The target is a response regulator from Calditrichota.

Target sequence: MRALIVEDNFTNRKILQRFLEDKFETDVAVDGLEAVAAFQEALNEGKPYNVIFLDIMMPNKDGMEVLRDIREYEEKRGIMGLDGVKIIMTSSLEGNHDILNAFKAGCEAYIVKPYNKQQIEARLAELGCDTVTV

Starting nanobody, numbered sequentially along the chain: QVQLVESGGGLVQAGGSLRLSCAASGFTSDDYIMHWYRQAPGKEREWVAAIDSIDGETHYADSVKGRFTISRDNAKNTVYLQMNSLKPEDTAVYYCNVVIIDEDYTVYQYWGQGTQVTVSS

A model of the two together, with the target as the first chain:
């Protein structure tokens, strides 16, 4: 399975890679522009990502803008609903308003930083993005 | 107890060089990310550089890229910051920081005491 890690913080990227490396081929994007480009390239090559970990707070293009761009791109290609890439938002923001806005914009899950293994694994299992059959 | 001890700070002329060291002890994990931060008087602490113990990958703040080099010595559990082409703007207390990832994926963070770097014009 393929995962895209969208995170501008070096250490957070490295932590996520360690959590995912046993189950996923991981790619990294350090800002929102790289993230959109990587998503589009993977989809156009017929090797789409199964899951994207998408940081909200980034310079240039933030994670909410990336989420909208990805969903818009999918819609134009006729990819709808449950057929879209699974997007897990990550953020230091823990307010109910911020979490609800992310779900309204079309993410499938939300993780408040700092990361832990149990949160990551639980969200992947909920989305069917692990290799372990239930 | 985890301890980080910085050394190698001092007074240097603009355009000169210094090498900072951070000696780490009190943990056994080989899985960590080491950082240098700096804090100038009256300013917020800013991140400078990082190195990953697993793959040796490095990353730098734009303000120091091309002038500073982070490296580590696996045998000595020591991380270095080679600072070249120093500018008065590099004057700060430099702090070592470690992020340790254990086998349970618990993340621990520790700070050193800092070492003063002063760059005169």
């Amino acid at each position: 399975m393929r995962a895209l890690i969208v995170e501008d913080n070096f250490t957070n990227r490295k932590i996520l890679q360690r959590f995912l490396e046993d189950k996923f081929e991981t790619d990294v994007a350090v800002d929102g522009l790289e993230a959109v480009a990587a998503f589009q390239e993977a989809l156009n090559e017929g090797k789409p990502y199964n899951v994207i970990f998408l940081d909200i707070m980034m310079p240039n293009k933030d994670g909410m803008e990336v989420l909208r761009d990805i969903r818009e791109y999918e819609e134009k290609r006729g990819i709808m609903g449950l057929d879209g890439v699974k997007i897990i938002m990550t953020s230091s923001l823990e307010g109910n308003h911020d979490i609800l806005n992310a779900f309204k914009a079309g993410c499938e899950a939300y993780i408040v930083k700092p990361y832990n293994k149990q949160q990551i694994e639980a969200r992947l299992a909920e989305l069917g993005c692990d290799t372990v059959t239930v | 107890q985890v301890q980080l001890v910085e050394s190698g700070g001092g007074l240097v002329q603009a355009g000169g060089s210094l090498r900072l060291s951070c000696a780490a002890s009190g943990f056994t994990s080989d899985d960590y990310i080491m950082h240098w931060y700096r804090q100038a008087p009256g300013k917020e602490r800013e991140w400078v550089a990082a190195i990953d113990s697993i793959d040796g990958e490095t990353h730098y703040a734009d303000s120091v890229k091309g002038r500073f080099t982070i490296s580590r010595d696996n045998a000595k559990n020591t991380v270095y910051l080679q600072m070249n082409s120093l500018k008065p703007e590099d004057t700060a207390v430099y702090y070592c920081n470690v992020v340790i990832i254990d086998e349970d994926y618990t993340v621990y963070q520790y700070w050193g005491q800092g070492t003063q770097v002063t760059v005169s014009s």

All structures and outcomes here are computed predictions, and none comes from a binding experiment.

Trial 1 makes two changes to the starting nanobody, the initial reference: Ile33 to Arg in CDR1 and Tyr105 to Leu in CDR3. Ile33 lies against the target's Phe10, Thr11 and Lys14, and Tyr105 against its Phe19 and Lys117. The modelled interface deteriorates sharply. The variant cannot be placed reliably on the target. Arginine may be repelled by Lys14, though either change could be responsible.

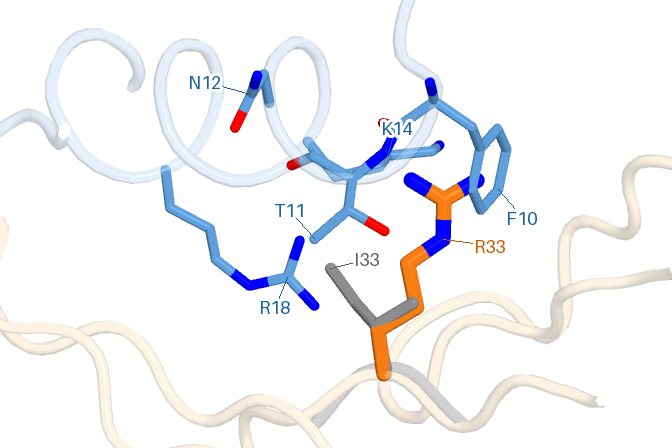
Ile33 to Arg, overlaid on the earlier pose near target Phe10, Thr11 and Lys14, with the old side chain gray, the new one orange and target residues blue. Each close-up shows one of several predicted models, with close polar atoms joined by dashes; the description keeps to bonds found in a majority of the models.

Trial 2 changes Ala50 to Gln and Asp52 to Trp in CDR2. Both old residues touch the target's Phe10, and Asp52 also forms salt bridges with its Lys14 and Arg18. The result is a large deterioration of the modelled interface. No dependable pose emerges, perhaps because the pair adds bulk while removing a complementary charge.

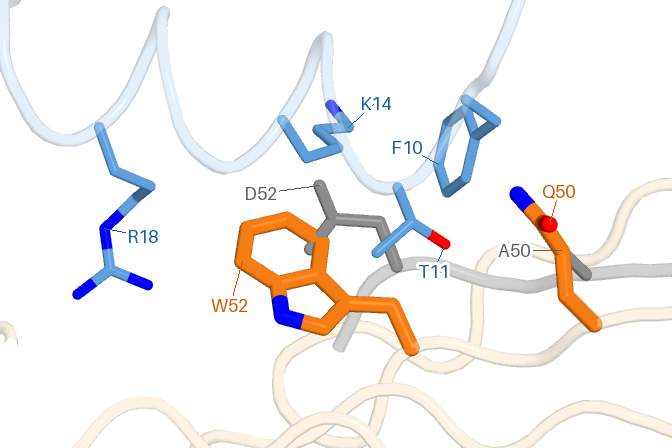
Ala50 to Gln and Asp52 to Trp, with target Phe10, Lys14 and Arg18.

Trial 3 changes Tyr105 to Lys, replacing the ring that rests on the target's Phe19 and Lys117. The modelled interface holds about level, and the reference stays. Lys105 touches the same residues, so its hydrocarbon stem can probably stand in for the ring.

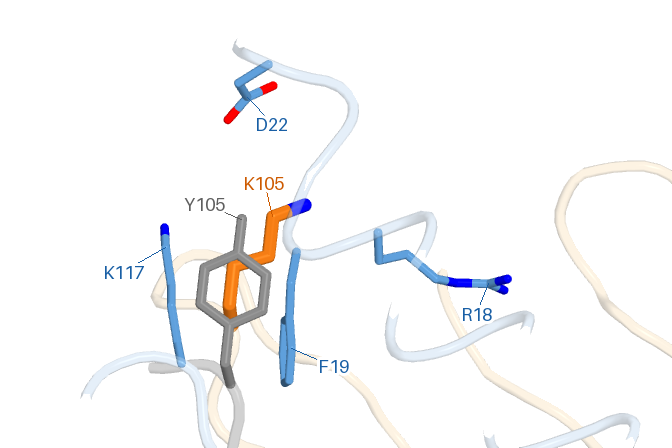
Tyr105 to Lys, with target Phe19 and Lys117.

Trial 4 changes His59 to Ser, where CDR2 meets the target's Phe10. The modelled interface improves, and this variant becomes the reference. Ser59 still touches Phe10. A smaller side chain may let that ring settle more comfortably, but the contacts alone do not explain the gain.

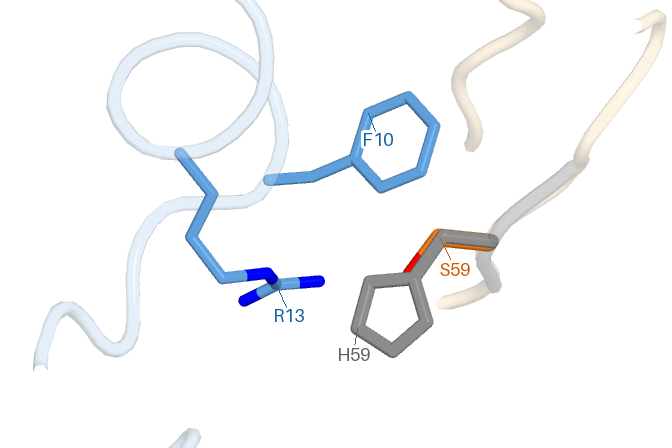
His59 to Ser, with target Phe10 and Arg13.

Trial 5 changes Glu57 to Trp in CDR2. The glutamate leans on the target's Phe10 and forms a salt bridge with its Lys14. Here the modelled interface deteriorates greatly. The binder's position becomes uncertain, suggesting that a bulky neutral ring is a poor substitute for a flexible acid beside Lys14.

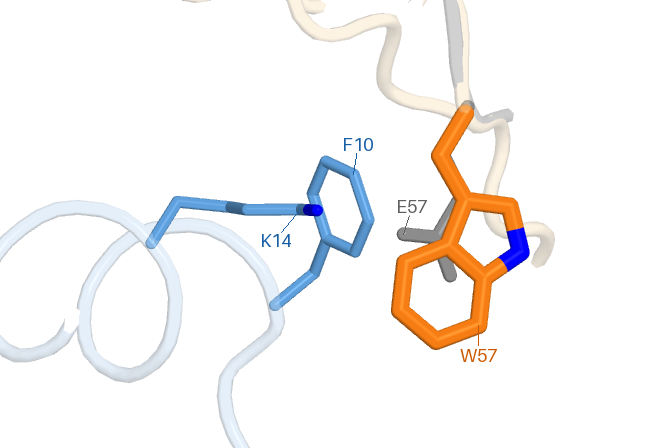
Glu57 to Trp, with target Phe10 and Lys14.

Trial 6 changes Ile33 to Leu, rearranging the side chain that meets the target's Phe10, Thr11 and Lys14. The modelled interface deteriorates. Leu33 keeps Thr11 and Lys14 but loses Phe10. Since the two residues are alike in size and hydrophobicity, the position of the branch probably matters.

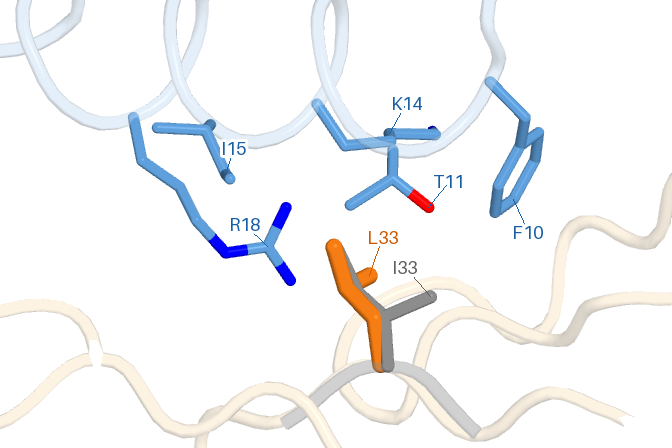
Ile33 to Leu, with target Phe10, Thr11 and Lys14.

Trial 7 changes Asp52 to Leu and Ile54 to Asp in CDR2. Asp52 pairs with the target's Lys14 and Arg18, while Ile54 only grazes Arg18. A steep deterioration of the modelled interface follows. No trustworthy pose is found. An acid at 54 apparently cannot replace the one at 52, although it may also do harm of its own.

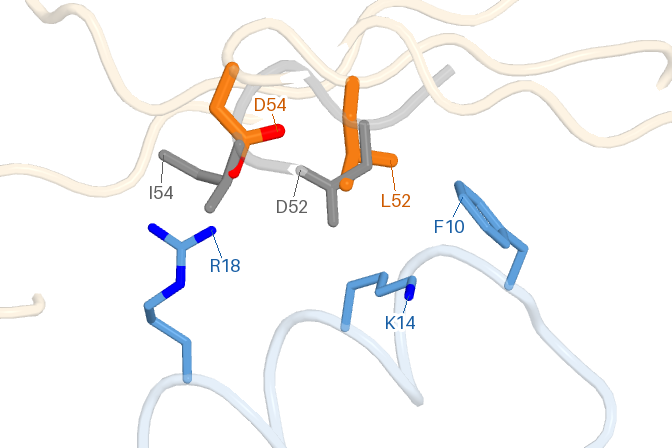
Asp52 to Leu and Ile54 to Asp, with target Phe10, Lys14 and Arg18.

Trial 8 changes Ile33 to Trp and Asp55 to Glu. Ile33 sits against the target's Phe10, Thr11 and Lys14, and Asp55, in CDR2, forms a salt bridge with Lys14. The modelled interface deteriorates severely. The pose is unresolved. Crowding by tryptophan is plausible, since glutamate preserves the charge, but the effects are not separated.

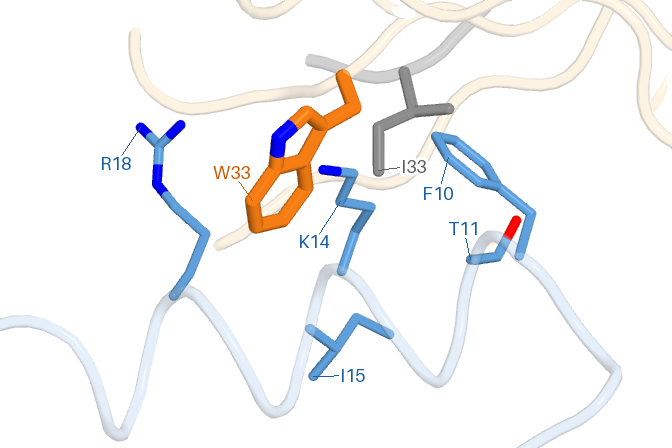
Ile33 to Trp, with target Phe10, Thr11 and Lys14.

Trial 9 changes His35 to Tyr in CDR1, where the histidine touches and hydrogen-bonds to the target's Thr11. This time the modelled interface deteriorates. Tyr35 hydrogen-bonds to Thr11, including its backbone, but loses the close packing, as does the binder's Val99. The binder's Ile54 now settles against target Arg18. The longer ring may shift the fit, costing more than the backbone bond repays.

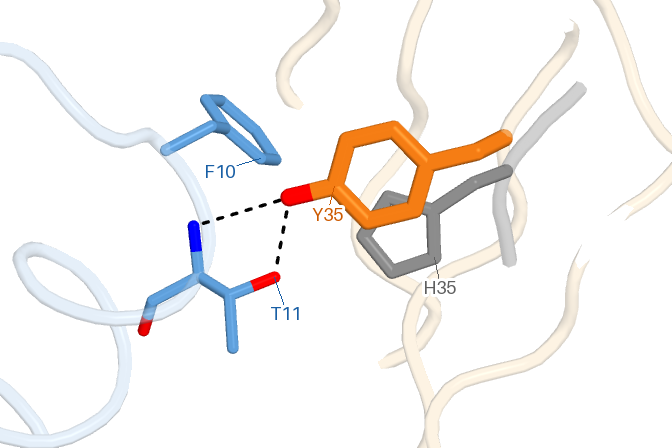
His35 to Tyr, with target Phe10 and Thr11.

Trial 10 changes Ile33 to Ser, again beside the target's Phe10, Thr11 and Lys14. The modelled interface deteriorates by a wide margin. The binder has no well-defined placement, probably because small, polar serine cannot supply isoleucine's nonpolar surface.

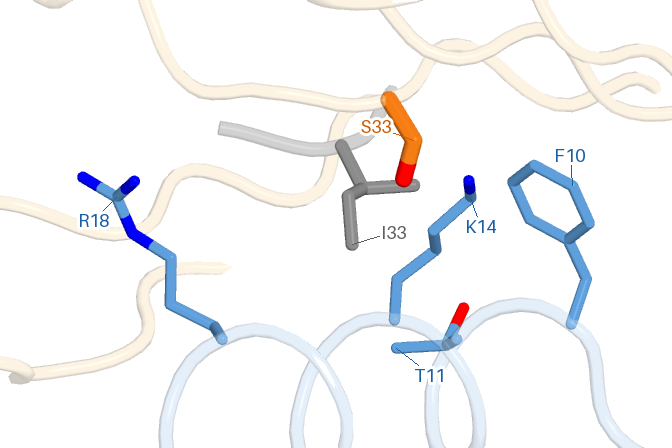
Ile33 to Ser, with target Phe10, Thr11 and Lys14.

Trial 11 changes Asp52 to Phe and Glu57 to Asp. Both original acids touch the target's Phe10 and pair with its Lys14, and Asp52 also reaches Arg18. With these changes the modelled interface deteriorates. New contacts cannot be assigned reliably. Losing one acid and shortening the other may leave Lys14 poorly matched.

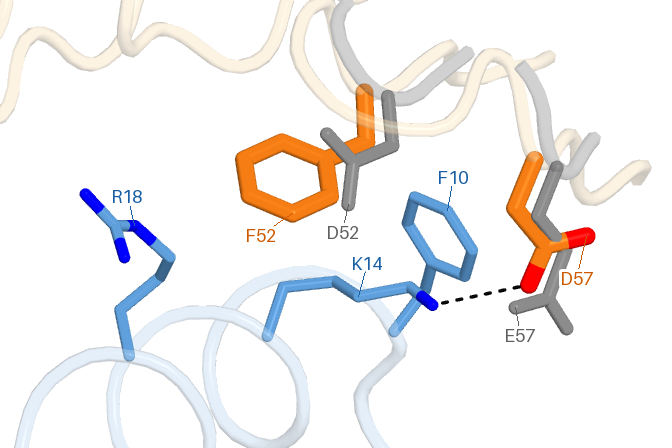
Asp52 to Phe and Glu57 to Asp, with target Phe10, Lys14 and Arg18.

Trial 12 changes Tyr105 to Lys and Gln109 to Glu in CDR3. Tyr105 contacts the target's Phe19 and Lys117, while Gln109 has no persistent partner on the target. The modelled interface improves, and both changes enter the reference. Lys105 keeps the tyrosine's contacts and adds a salt bridge to target Glu21, while Glu109 makes no lasting contact. The bridge may help, as may the extra negative charge facing a basic site. Lys105 alone made little difference before Ser59 was present, so neither change can take sole credit.

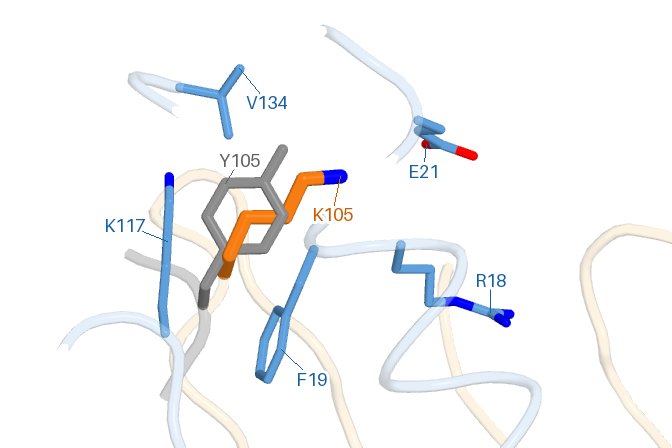
Tyr105 to Lys, with target Phe19, Glu21 and Lys117.

Trial 13 changes Val107 to Ile in CDR3. In the reference, the valine rests against the target's Ile15 and Phe19. An improvement in the modelled interface makes this variant the new reference. Ile107 has the same partners, and its extra carbon probably fills this hydrophobic patch more fully.

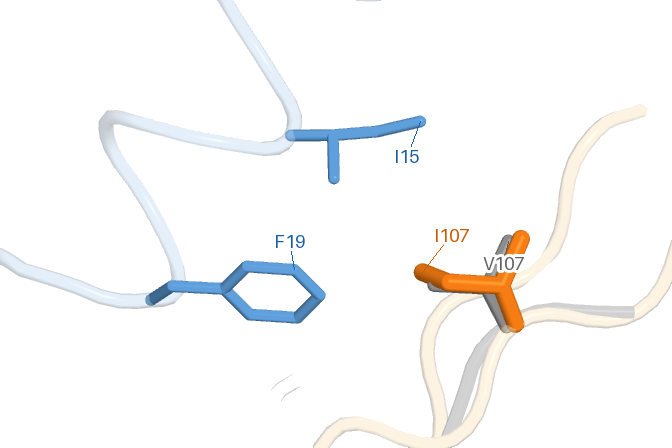
Val107 to Ile, with target Ile15 and Phe19.

Trial 14 changes Ile33 to Thr at the contact with the target's Phe10, Thr11 and Lys14. The modelled interface deteriorates drastically. No convincing pose remains. Threonine branches where isoleucine does but is shorter and polar, so branching alone seems insufficient.

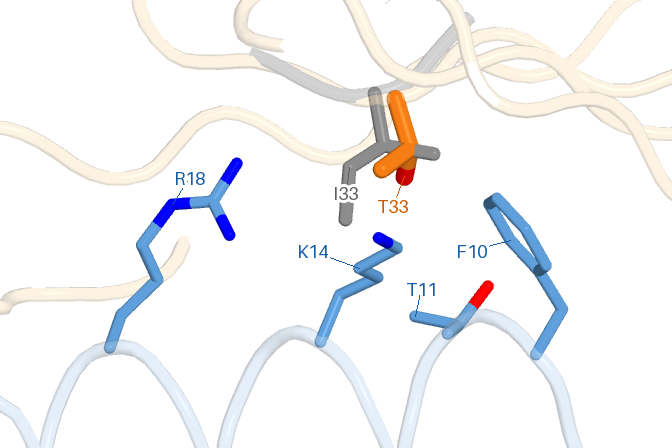
Ile33 to Thr, with target Phe10, Thr11 and Lys14.

Trial 15 changes Asp52 to Arg and Asp55 to Thr. Both aspartates form salt bridges with the target's Lys14, and Asp52 with its Arg18 as well. The deterioration in the modelled interface is large. The pose is uncertain, as might be expected when acids are removed and a positive charge is placed near lysine and arginine.

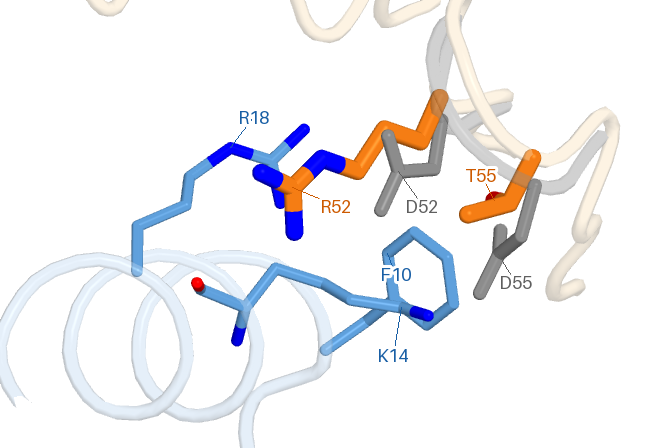
Asp52 to Arg and Asp55 to Thr, overlaid on the earlier pose near target Phe10, Lys14 and Arg18.

Trial 16 changes Asp102 to Thr and Thr106 to Glu, at CDR3 positions without stable target contacts. The modelled interface is essentially unchanged, and the reference stays. Neither new residue engages the target and the net charge is preserved, which may explain the tolerance.

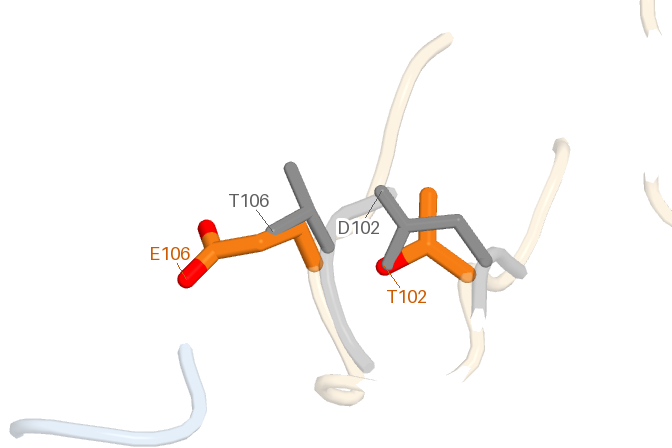
Asp102 to Thr and Thr106 to Glu, with no target residue close enough to be drawn.

Trial 17 changes Asp31 to Tyr and His35 to Tyr in CDR1. Asp31 forms a salt bridge with the target's Arg18, and His35 hydrogen-bonds to its Thr11. The modelled interface deteriorates steeply. The binder can no longer be positioned with confidence. Tyr35 alone did less harm in an earlier reference, which suggests that losing the acid at 31 adds to the damage.

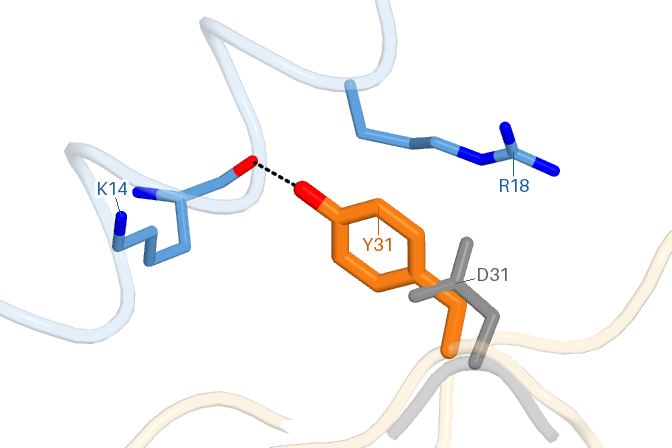
Asp31 to Tyr, with target Lys14 and Arg18.

The best design is the one from trial 13, carrying His59 to Ser, Tyr105 to Lys, Val107 to Ile and Gln109 to Glu. Its modelled interface is greatly improved over the start and is predicted with moderate confidence. The salt bridge from Lys105 to target Glu21 does not appear in this model, so it remains a doubtful explanation for any gain.

Final sequence: QVQLVESGGGLVQAGGSLRLSCAASGFTSDDYIMHWYRQAPGKEREWVAAIDSIDGETSYADSVKGRFTISRDNAKNTVYLQMNSLKPEDTAVYYCNVVIIDEDKTIYEYWGQGTQVTVSS

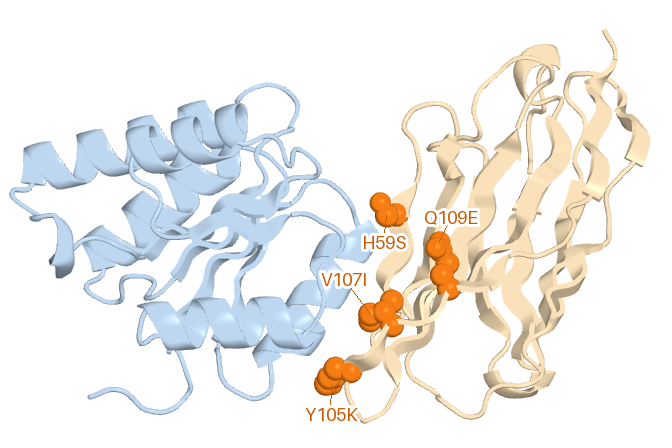
The final complex, with the target pale blue, the binder pale orange and the side chains that differ from the start as orange spheres.

Against this helical site, the predictions favor acids facing the target's Lys14 and Arg18: the binder's Asp31, Asp52, Asp55 and Glu57, with Ile101 also lying against Arg18. Every variant that altered one of these acids fared worse, though only Glu57 was changed alone. Around the target's Phe10 and Thr11, they favor a close fit from the binder's hydrophobic Ile33, hydrogen-bonding His35, Val99 and small Ala50 and Ser59. On the target's Ile15 and Phe19, they prefer isoleucine to valine at binder position 107, while neighboring 105 accepts tyrosine or lysine, the latter kept together with Glu109. The predictions argue against removing the acids, introducing large rings at binder positions 35 and 57, and replacing Ile33, even with leucine.